Notes on a minibinder for the IrrE N-terminal-like domain-containing protein of *Desulfosporosinus metallidurans*

Target sequence, which may be one domain of the protein: MIKGRTNWTIAHELGHIILNHFIEFDIDNLNDEEHDILDREAEIFARELLMPREWVKSNCEHPLTISILAKLKNLFDVSWQAITYRLDELNIYSKDYVLSLHEARKIEKET

Starting binder, the first reference: SEEERRERITPLFREFVANRQPILVPAGFRSAEEIVAHFREILQALVDSGRLDPELAEELIEHAREIAEEYFQ

A model of the two together, with the target as the first chain:
């Protein structure tokens, strides 16, 4: 099990460094909008690095279930939000569809 | 500087490969070449969009290859 620093954190920091964010910008004086832009760029880099398009496609079984989603999440060692976003970003399953799977499971457990 | 950026990337990339190698092999990644090919694809996209110098990209890819080969047989 990975302790301390997650793969997401590592990939995100790599994104900032490769995109030269710390050198080209005064990160201590960014406004909220500037911070969001740089963070978005680093997040894009991290998603590409951690969840390669072809690996996601080849490992995503259909039709998607919570069990399959959990396998994908564990395979790539990312958060539920990250794998959900990536599936939508790649046009494999929409964010709304994936969220509906979570909602359906929650209702089942309550009954 | 370019050298400074490379020095900051090295320990992070080493940690990334070390953390991912136990996960990646069961998932079907069996070689340093597969990791490098993926990293090259990402960096090439940045080069194509004007965000990364092509010569720096090639240096980072070769550095990543050296690191990945430390963890794969």
């Amino acid at each position: 099990m990975i302790k301390g620093r997650t793969n997401w954190t590592i990939a995100h920091e790599l994104g900032h460094i490769i995109l030269n964010h710390f050198i080209e910008f005064d990160i201590d004086n960014l406004n909220d909008e500037e911070h969001d832009i740089l963070d978005r760029e680093a997040e894009i880099f991290a998603r590409e690095l951690l969840m390669p398009r072809e690996w996601v496609k080849s490992n995503c079984e259909h039709p998607l279930t919570i069990s399959i989603l959990a396998k994908l999440k564990n395979l790539f060692d990312v958060s539920w939000q990250a794998i959900t976003y990536r599936l939508d970003e790649l046009n494999i399953y929409s964010k709304d569809y994936v969220l509906s799977l979570h909602e359906a499971r929650k209702i089942e457990k309550e009954t | 500087s370019e050298e400074e950026r490379r020095e900051r990337i090295t320990p992070l990339f080493r940690e990334f490969v070390a953390n991912r190698q136990p996960i990646l092999v069961p998932a079907g990644f069996r070689s340093a070449e597969e990791i490098v090919a993926h990293f090259r694809e990402i960096l090439q996209a940045l080069v194509d969009s004007g965000r990364l110098d092509p010569e720096l990209a090639e240096e980072l890819i070769e550095h990543a290859r050296e690191i990945a080969e430390e963890y794969f047989q």

Every structure and outcome here is computed: a prediction model's score for the interface, not a laboratory assay, decides whether a change counts as up or down.

1. Step 1 made two changes in the binder's helix 1, E15D and F16V. E15 had formed a salt bridge with the target's R5 and lain against I10, while F16 had rested on L49 and L50. Computed binding went down, so the reference stayed. D15 held no lasting contact with the target, and V16 touched I10 and L49. Both new side chains are smaller, which may have cost reach and contact, but the pair cannot be separated.

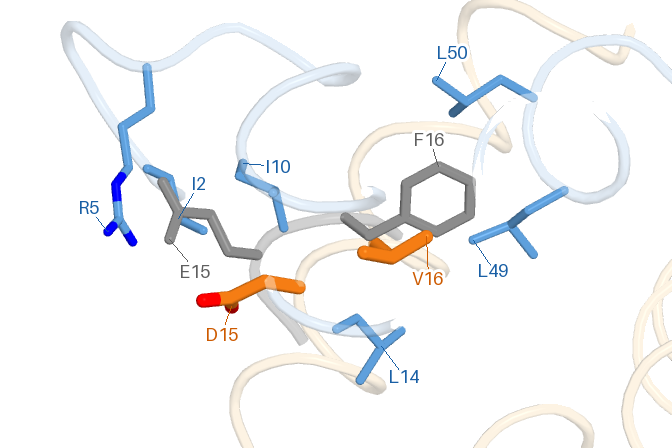
Close-up of F16V and E15D near the target's R5, I10, L14, L49 and L50, with the old side chains gray, the new ones orange and the target's residues blue. These views use one predicted model apiece and draw its polar contacts as dashes; some don't hold up in repeat predictions, and the text doesn't count them.

2. Step 2 was a single change, A27V, near the end of helix 1, where A27 had sat against the target's L75. Computed binding went down and the reference was kept. The model could not place the variant dependably, so its contacts cannot be read. The added bulk may be unwelcome here.

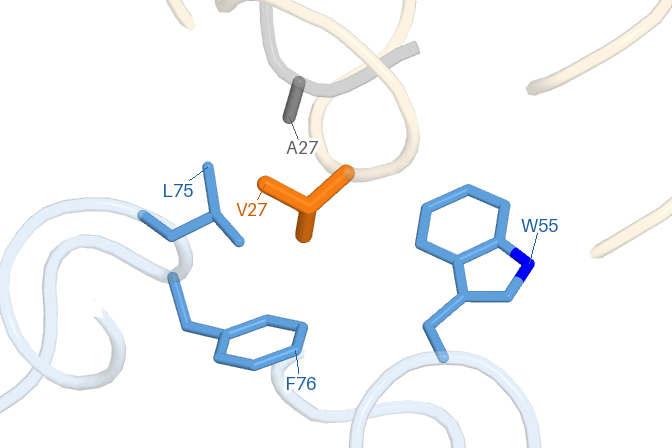
Close-up of A27V beside the target's W55, L75 and F76.

3. Step 3 changed I42 in helix 2 to arginine, I42R. I42 had lain against the target's F45, E48 and L49. Computed binding fell, and the reference did not move. No reliable placement came out of the prediction. A likely reason is that a long, charged side chain suits the greasy surface of F45 and L49 poorly, even with the acidic E48 close by.

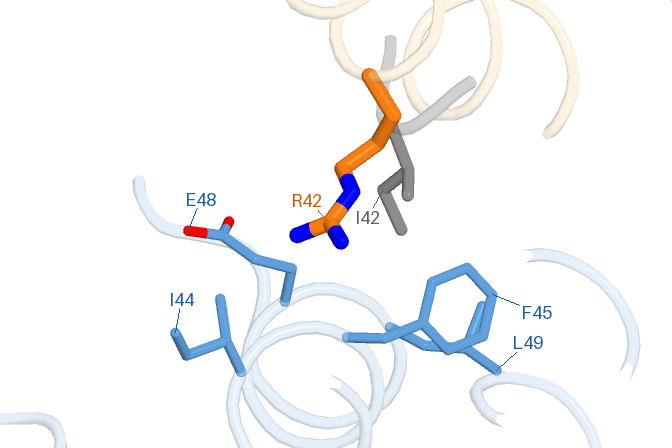
Close-up of I42R, laid onto the earlier design's pose, near the target's F45, E48 and L49.

4. Step 4 combined F29A, in the loop between the helices, with L46P in helix 2. F29 had rested on the target's W55, and L46 on L19 and F45. Computed binding went up by a wide margin, and the double variant became the new reference. A29 still met W55, while P46 touched I18 and L19 and let go of F45. Elsewhere, the binder's R8 gained a salt bridge with the target's E13. That pairing of opposite charges may have helped, but the step does not show which change earned the gain.

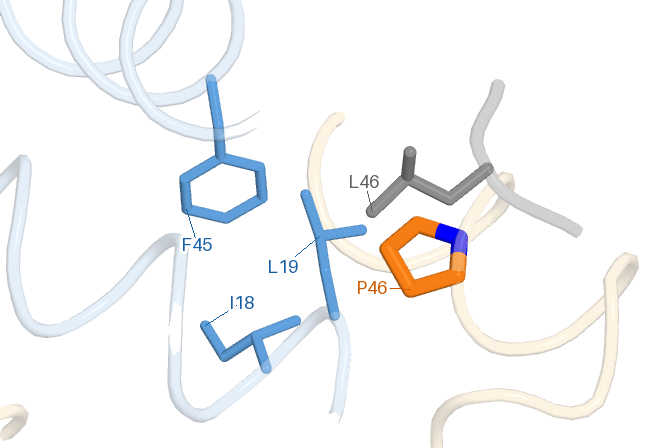
Close-up of L46P near the target's I18, L19 and F45.

5. Step 5 changed two aromatic residues of helix 1, F13Y and F16L. In the new reference F13 lay against the target's L14, and F16 sat among I10, A11, L14, L49 and L50. Computed binding dropped sharply; the reference stayed. Y13 kept only a faint touch on L14, and L16 met just N7 and I10. The lost contact with nonpolar residues is a plausible cause, though the two changes came together.

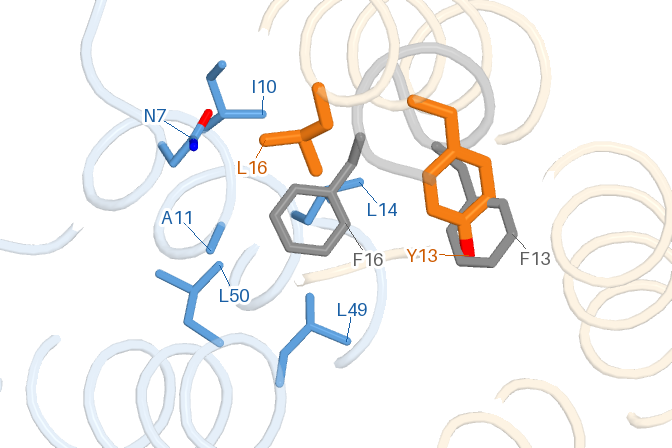
Close-up of F16L and F13Y among the target's I10, A11, L14, L49 and L50.

6. Step 6 paired L24R, in helix 1, with R51Y, in the loop after helix 2. L24 had rested on the target's P52 and W55; R51 had touched L19 and formed a salt bridge with E41. Computed binding fell a long way, leaving the reference as it was. The variant had no trustworthy placement. R51Y removes the positive charge that had faced E41, and L24R puts a charge beside nonpolar residues; either could have hurt.

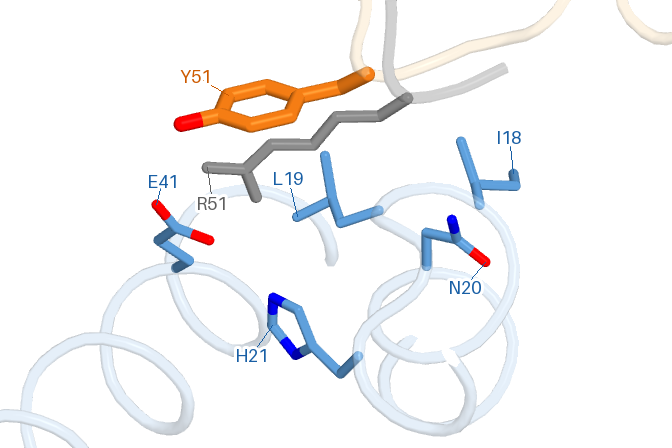
Close-up of R51Y, laid onto the earlier design's pose, near the target's L19 and E41.

7. Step 7 joined S1I, at the start of the chain, to A29W in the loop between the helices. S1 had only grazed the target's I23, and A29 had rested on W55. Computed binding went down, so neither change was kept. I1 now lay against I23 and W29 still met W55, but the binder's A27 lost its contact with F76. The contacts at the changed positions do not explain the fall; the bulk of tryptophan may have disturbed its surroundings.

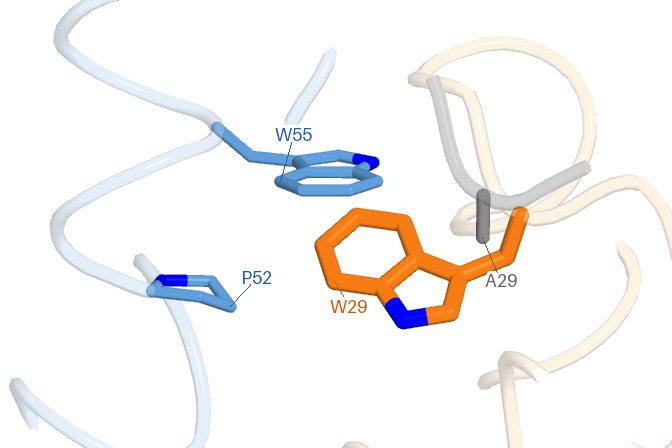
Close-up of A29W near the target's P52 and W55.

8. Step 8 tested position 16 by itself, with F16N. F16 was still surrounded by the target's I10, A11, L14, L49 and L50. Computed binding went down steeply and the reference held. The model settled on no dependable placement for the variant. Asparagine is polar and smaller than phenylalanine, so it probably makes a poor partner for this nonpolar group.

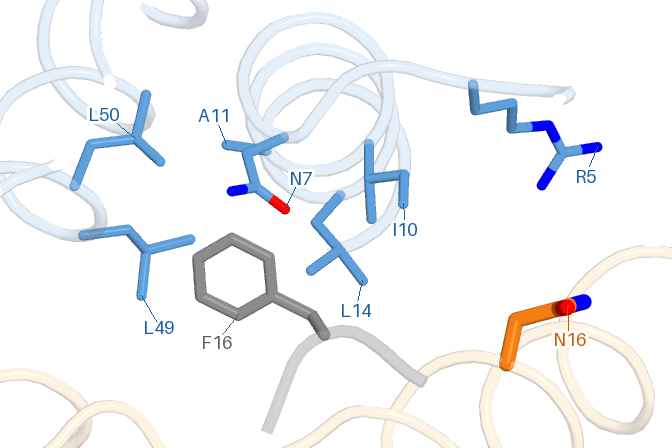
Close-up of F16N, laid onto the earlier design's pose, among the target's I10, A11, L14, L49 and L50.

9. Step 9 was R20Q, alone, toward the end of helix 1. R20 had hydrogen-bonded to the backbone of the target's L50 and lain against the same residue. Computed binding went up, and R20Q was carried forward in a new reference. Q20 made only light contact with N7, L49 and L50, so the contacts do not account for the gain. What is certain is that a positive charge was replaced by a neutral polar group.

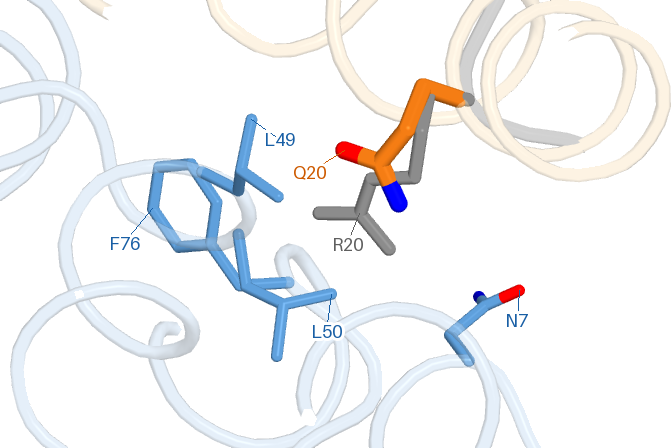
Close-up of R20Q near the target's N7, L49 and L50.

10. Step 10 brought together A29L and R51S, both in loops. A29 had rested on the target's W55, and R51 had touched L19 and bridged to E41. Computed binding fell heavily, and the reference was unchanged. L29 still met W55 and S51 still met L19, but the salt bridge to E41 was gone. Losing that charge pair is a reasonable suspect, although A29L may share the blame.

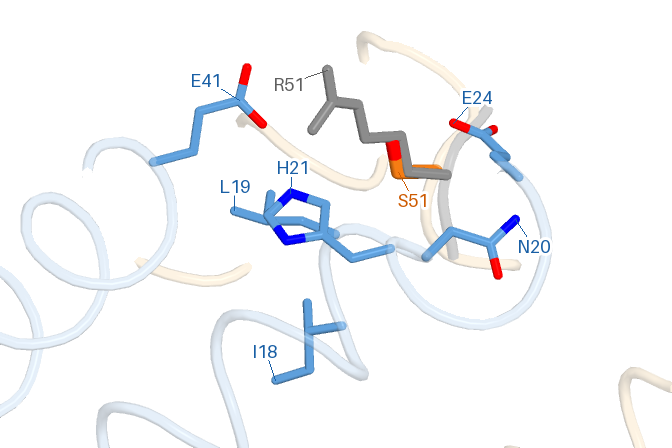
Close-up of R51S near the target's L19 and E41.

11. Step 11 introduced two tryptophans, F16W in helix 1 and E34W in helix 2. F16 had its five neighbors, I10, A11, L14, L49 and L50, and E34 had lain against the target's W55. Computed binding went down by a large amount; the reference remained. W16 kept all five neighbors and added N7, and W34 still met W55. The binder's R5 and R8, however, lost contacts with I17. Tryptophan's extra size may fit badly, but this pair cannot say at which position.

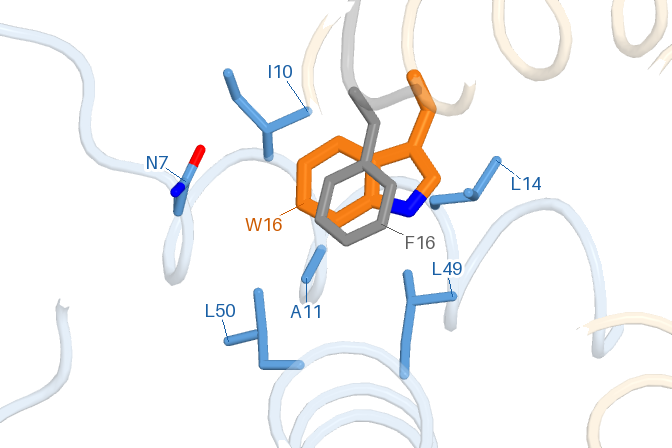
Close-up of F16W among the target's N7, I10, A11, L14, L49 and L50.

12. Step 12 combined R5Q, near the start of helix 1, with I42V in helix 2. The binder's R5 had hydrogen-bonded to the backbone of the target's I17 and I18 and lain against N20 and I23. I42 had rested on F45, E48 and L49. Computed binding went up, and both changes entered the new reference. Q5 kept only the bond to the backbone of I17, while V42 held all three of its neighbors. Valine is still nonpolar, which fits its keeping them, but the contacts do not explain the gain or say which change brought it.

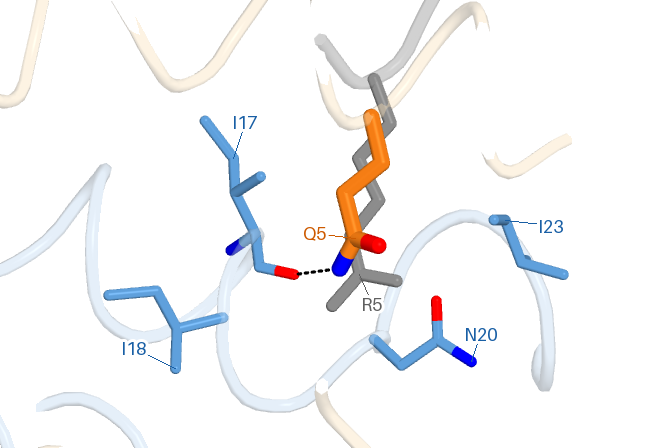
Close-up of R5Q near the target's I17, I18, N20 and I23.

13. Step 13 trimmed two nonpolar side chains of helix 1, F13L and I23V. F13 had lain against the target's L14, and I23 against F76. Computed binding dropped far, and the reference stood. Neither new residue held a lasting contact with the target, and F16 lost its touch on A11. Smaller side chains probably filled the space less well, though the shares of the two are unknown.

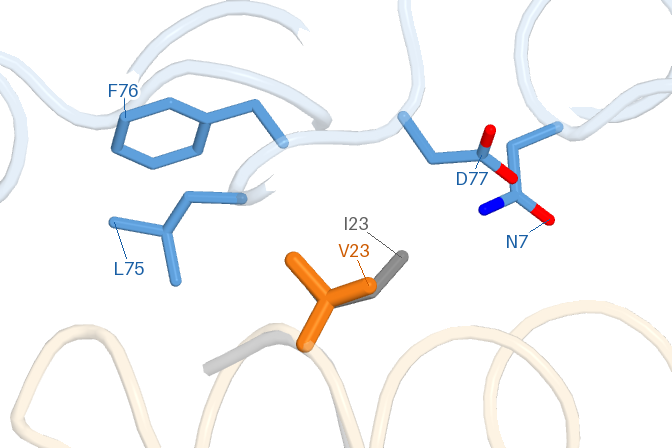
Close-up of I23V near the target's L75 and F76.

14. Step 14 paired F16G with E34I. F16 had kept its five nonpolar neighbors, and E34 its contact with the target's W55. Computed binding fell by a large margin, with no change of reference. I34 still met W55, whereas G16 hardly reached I10. Glycine has no side chain to offer, a likely cause of the loss, though E34I was present too.

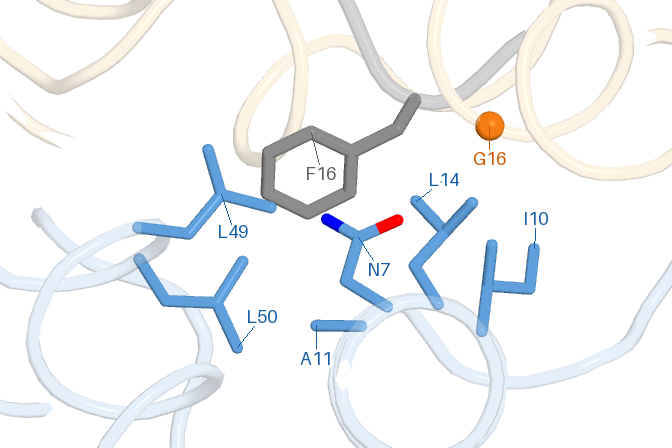
Close-up of F16G among the target's I10, A11, L14, L49 and L50.

15. Step 15 joined I23A in helix 1 to V42R in helix 2. I23 had rested on the target's F76, and V42 on F45, E48 and L49. Computed binding went far down, and the reference survived. A23 offered only a slight touch on L75. R42 formed a salt bridge with E48 but no longer met F45. The new charge pair evidently did not make up for what the two changes cost together, perhaps nonpolar contact.

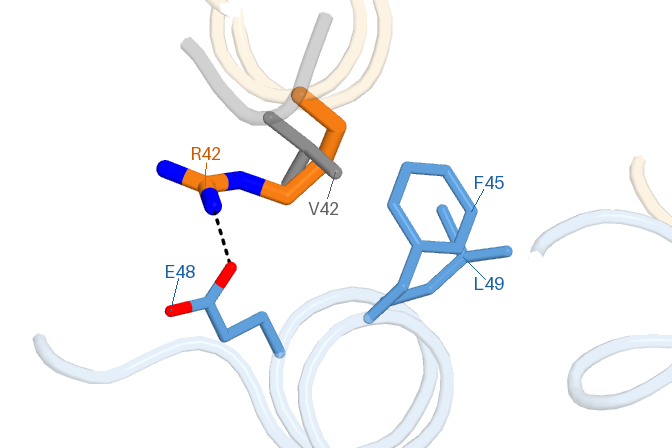
Close-up of V42R near the target's F45, E48 and L49.

16. Step 16 was F16D by itself, at the position ringed by the target's I10, A11, L14, L49 and L50. Computed binding fell severely, and the reference was retained. D16 held no lasting contact with the target, and the binder's I23 and L24 lost theirs with F76 and P52. A negative charge most likely sits badly among nonpolar side chains.

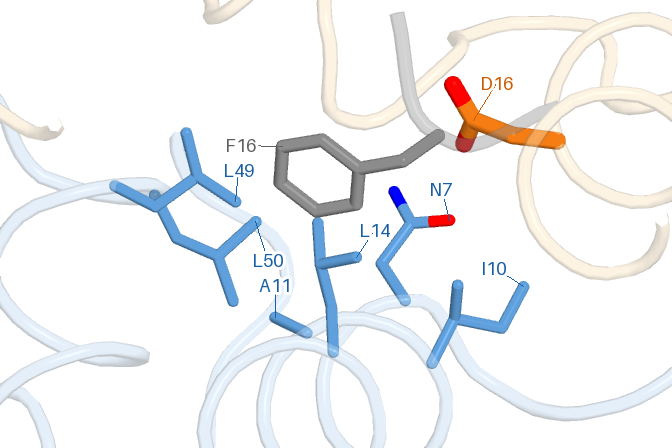
Close-up of F16D among the target's I10, A11, L14, L49 and L50.

17. Step 17 was F16W without a partner, with the same five neighbors around F16 beforehand. Computed binding again went down by a wide margin, and the reference stayed. W16 kept all five and added N7, but the binder's F13 lost L14 and its E15 lost I10. Contact at position 16 was not lacking; the larger ring system may have strained the residues around it.

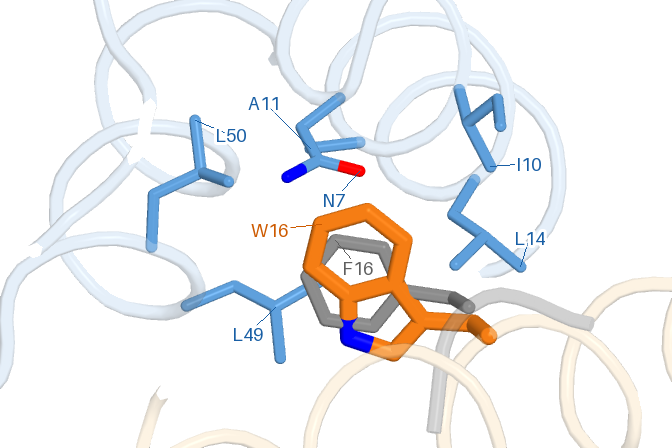
Close-up of F16W among the target's N7, I10, A11, L14, L49 and L50.

The best design overall is the reference set in step 12, which carries R5Q, R20Q, F29A, I42V and L46P. Its computed binding is far above that of the starting binder.

Final binder: SEEEQRERITPLFREFVANQQPILVPAGARSAEEIVAHFREVLQAPVDSGRLDPELAEELIEHAREIAEEYFQ

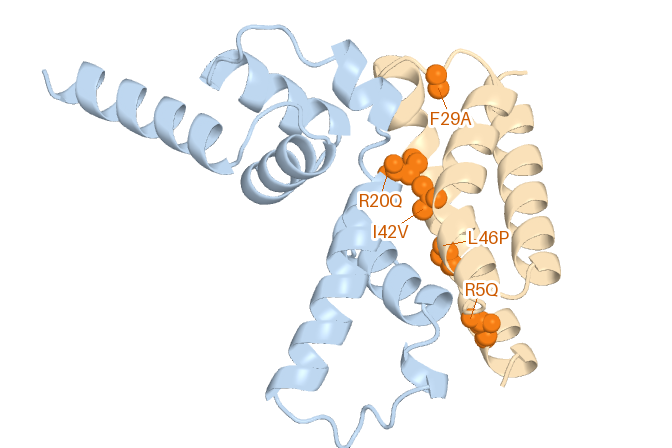
The whole final complex, with the target pale blue, the binder pale orange and the side chains that differ from the start shown as orange spheres.

What does this target want from a binder? The predictions favor, above all, phenylalanine at position 16, set among the target's I10, A11, L14, L49 and L50. Asparagine, aspartate and tryptophan each lowered computed binding there on their own, and valine, leucine and glycine did so in company. Being nonpolar is therefore not enough: size seems to matter in both directions.

Position 42 favors a modest nonpolar side chain against F45 and L49. Valine was part of a gain, while arginine failed alone and again alongside I23A, even with a salt bridge to E48. Positions 13 and 23 probably want their phenylalanine and isoleucine, though every test there was a paired one. Position 27 is best left as alanine, since valine alone did worse.

In the loop facing W55, alanine at 29 belongs to the best design, and the larger leucine and tryptophan came only with losses, always beside another change. Arginine at 51 is worth keeping for its salt bridge with E41; both replacements removed that charge and fell, again in pairs. Glutamine in place of arginine at 20 helped by itself, for reasons the contacts leave open. Glutamine at 5 and proline at 46 came with gains, but neither was tested alone.

The predictions advise against placing polar or charged groups in the nonpolar patch around position 16, and against assuming that more contact means better binding.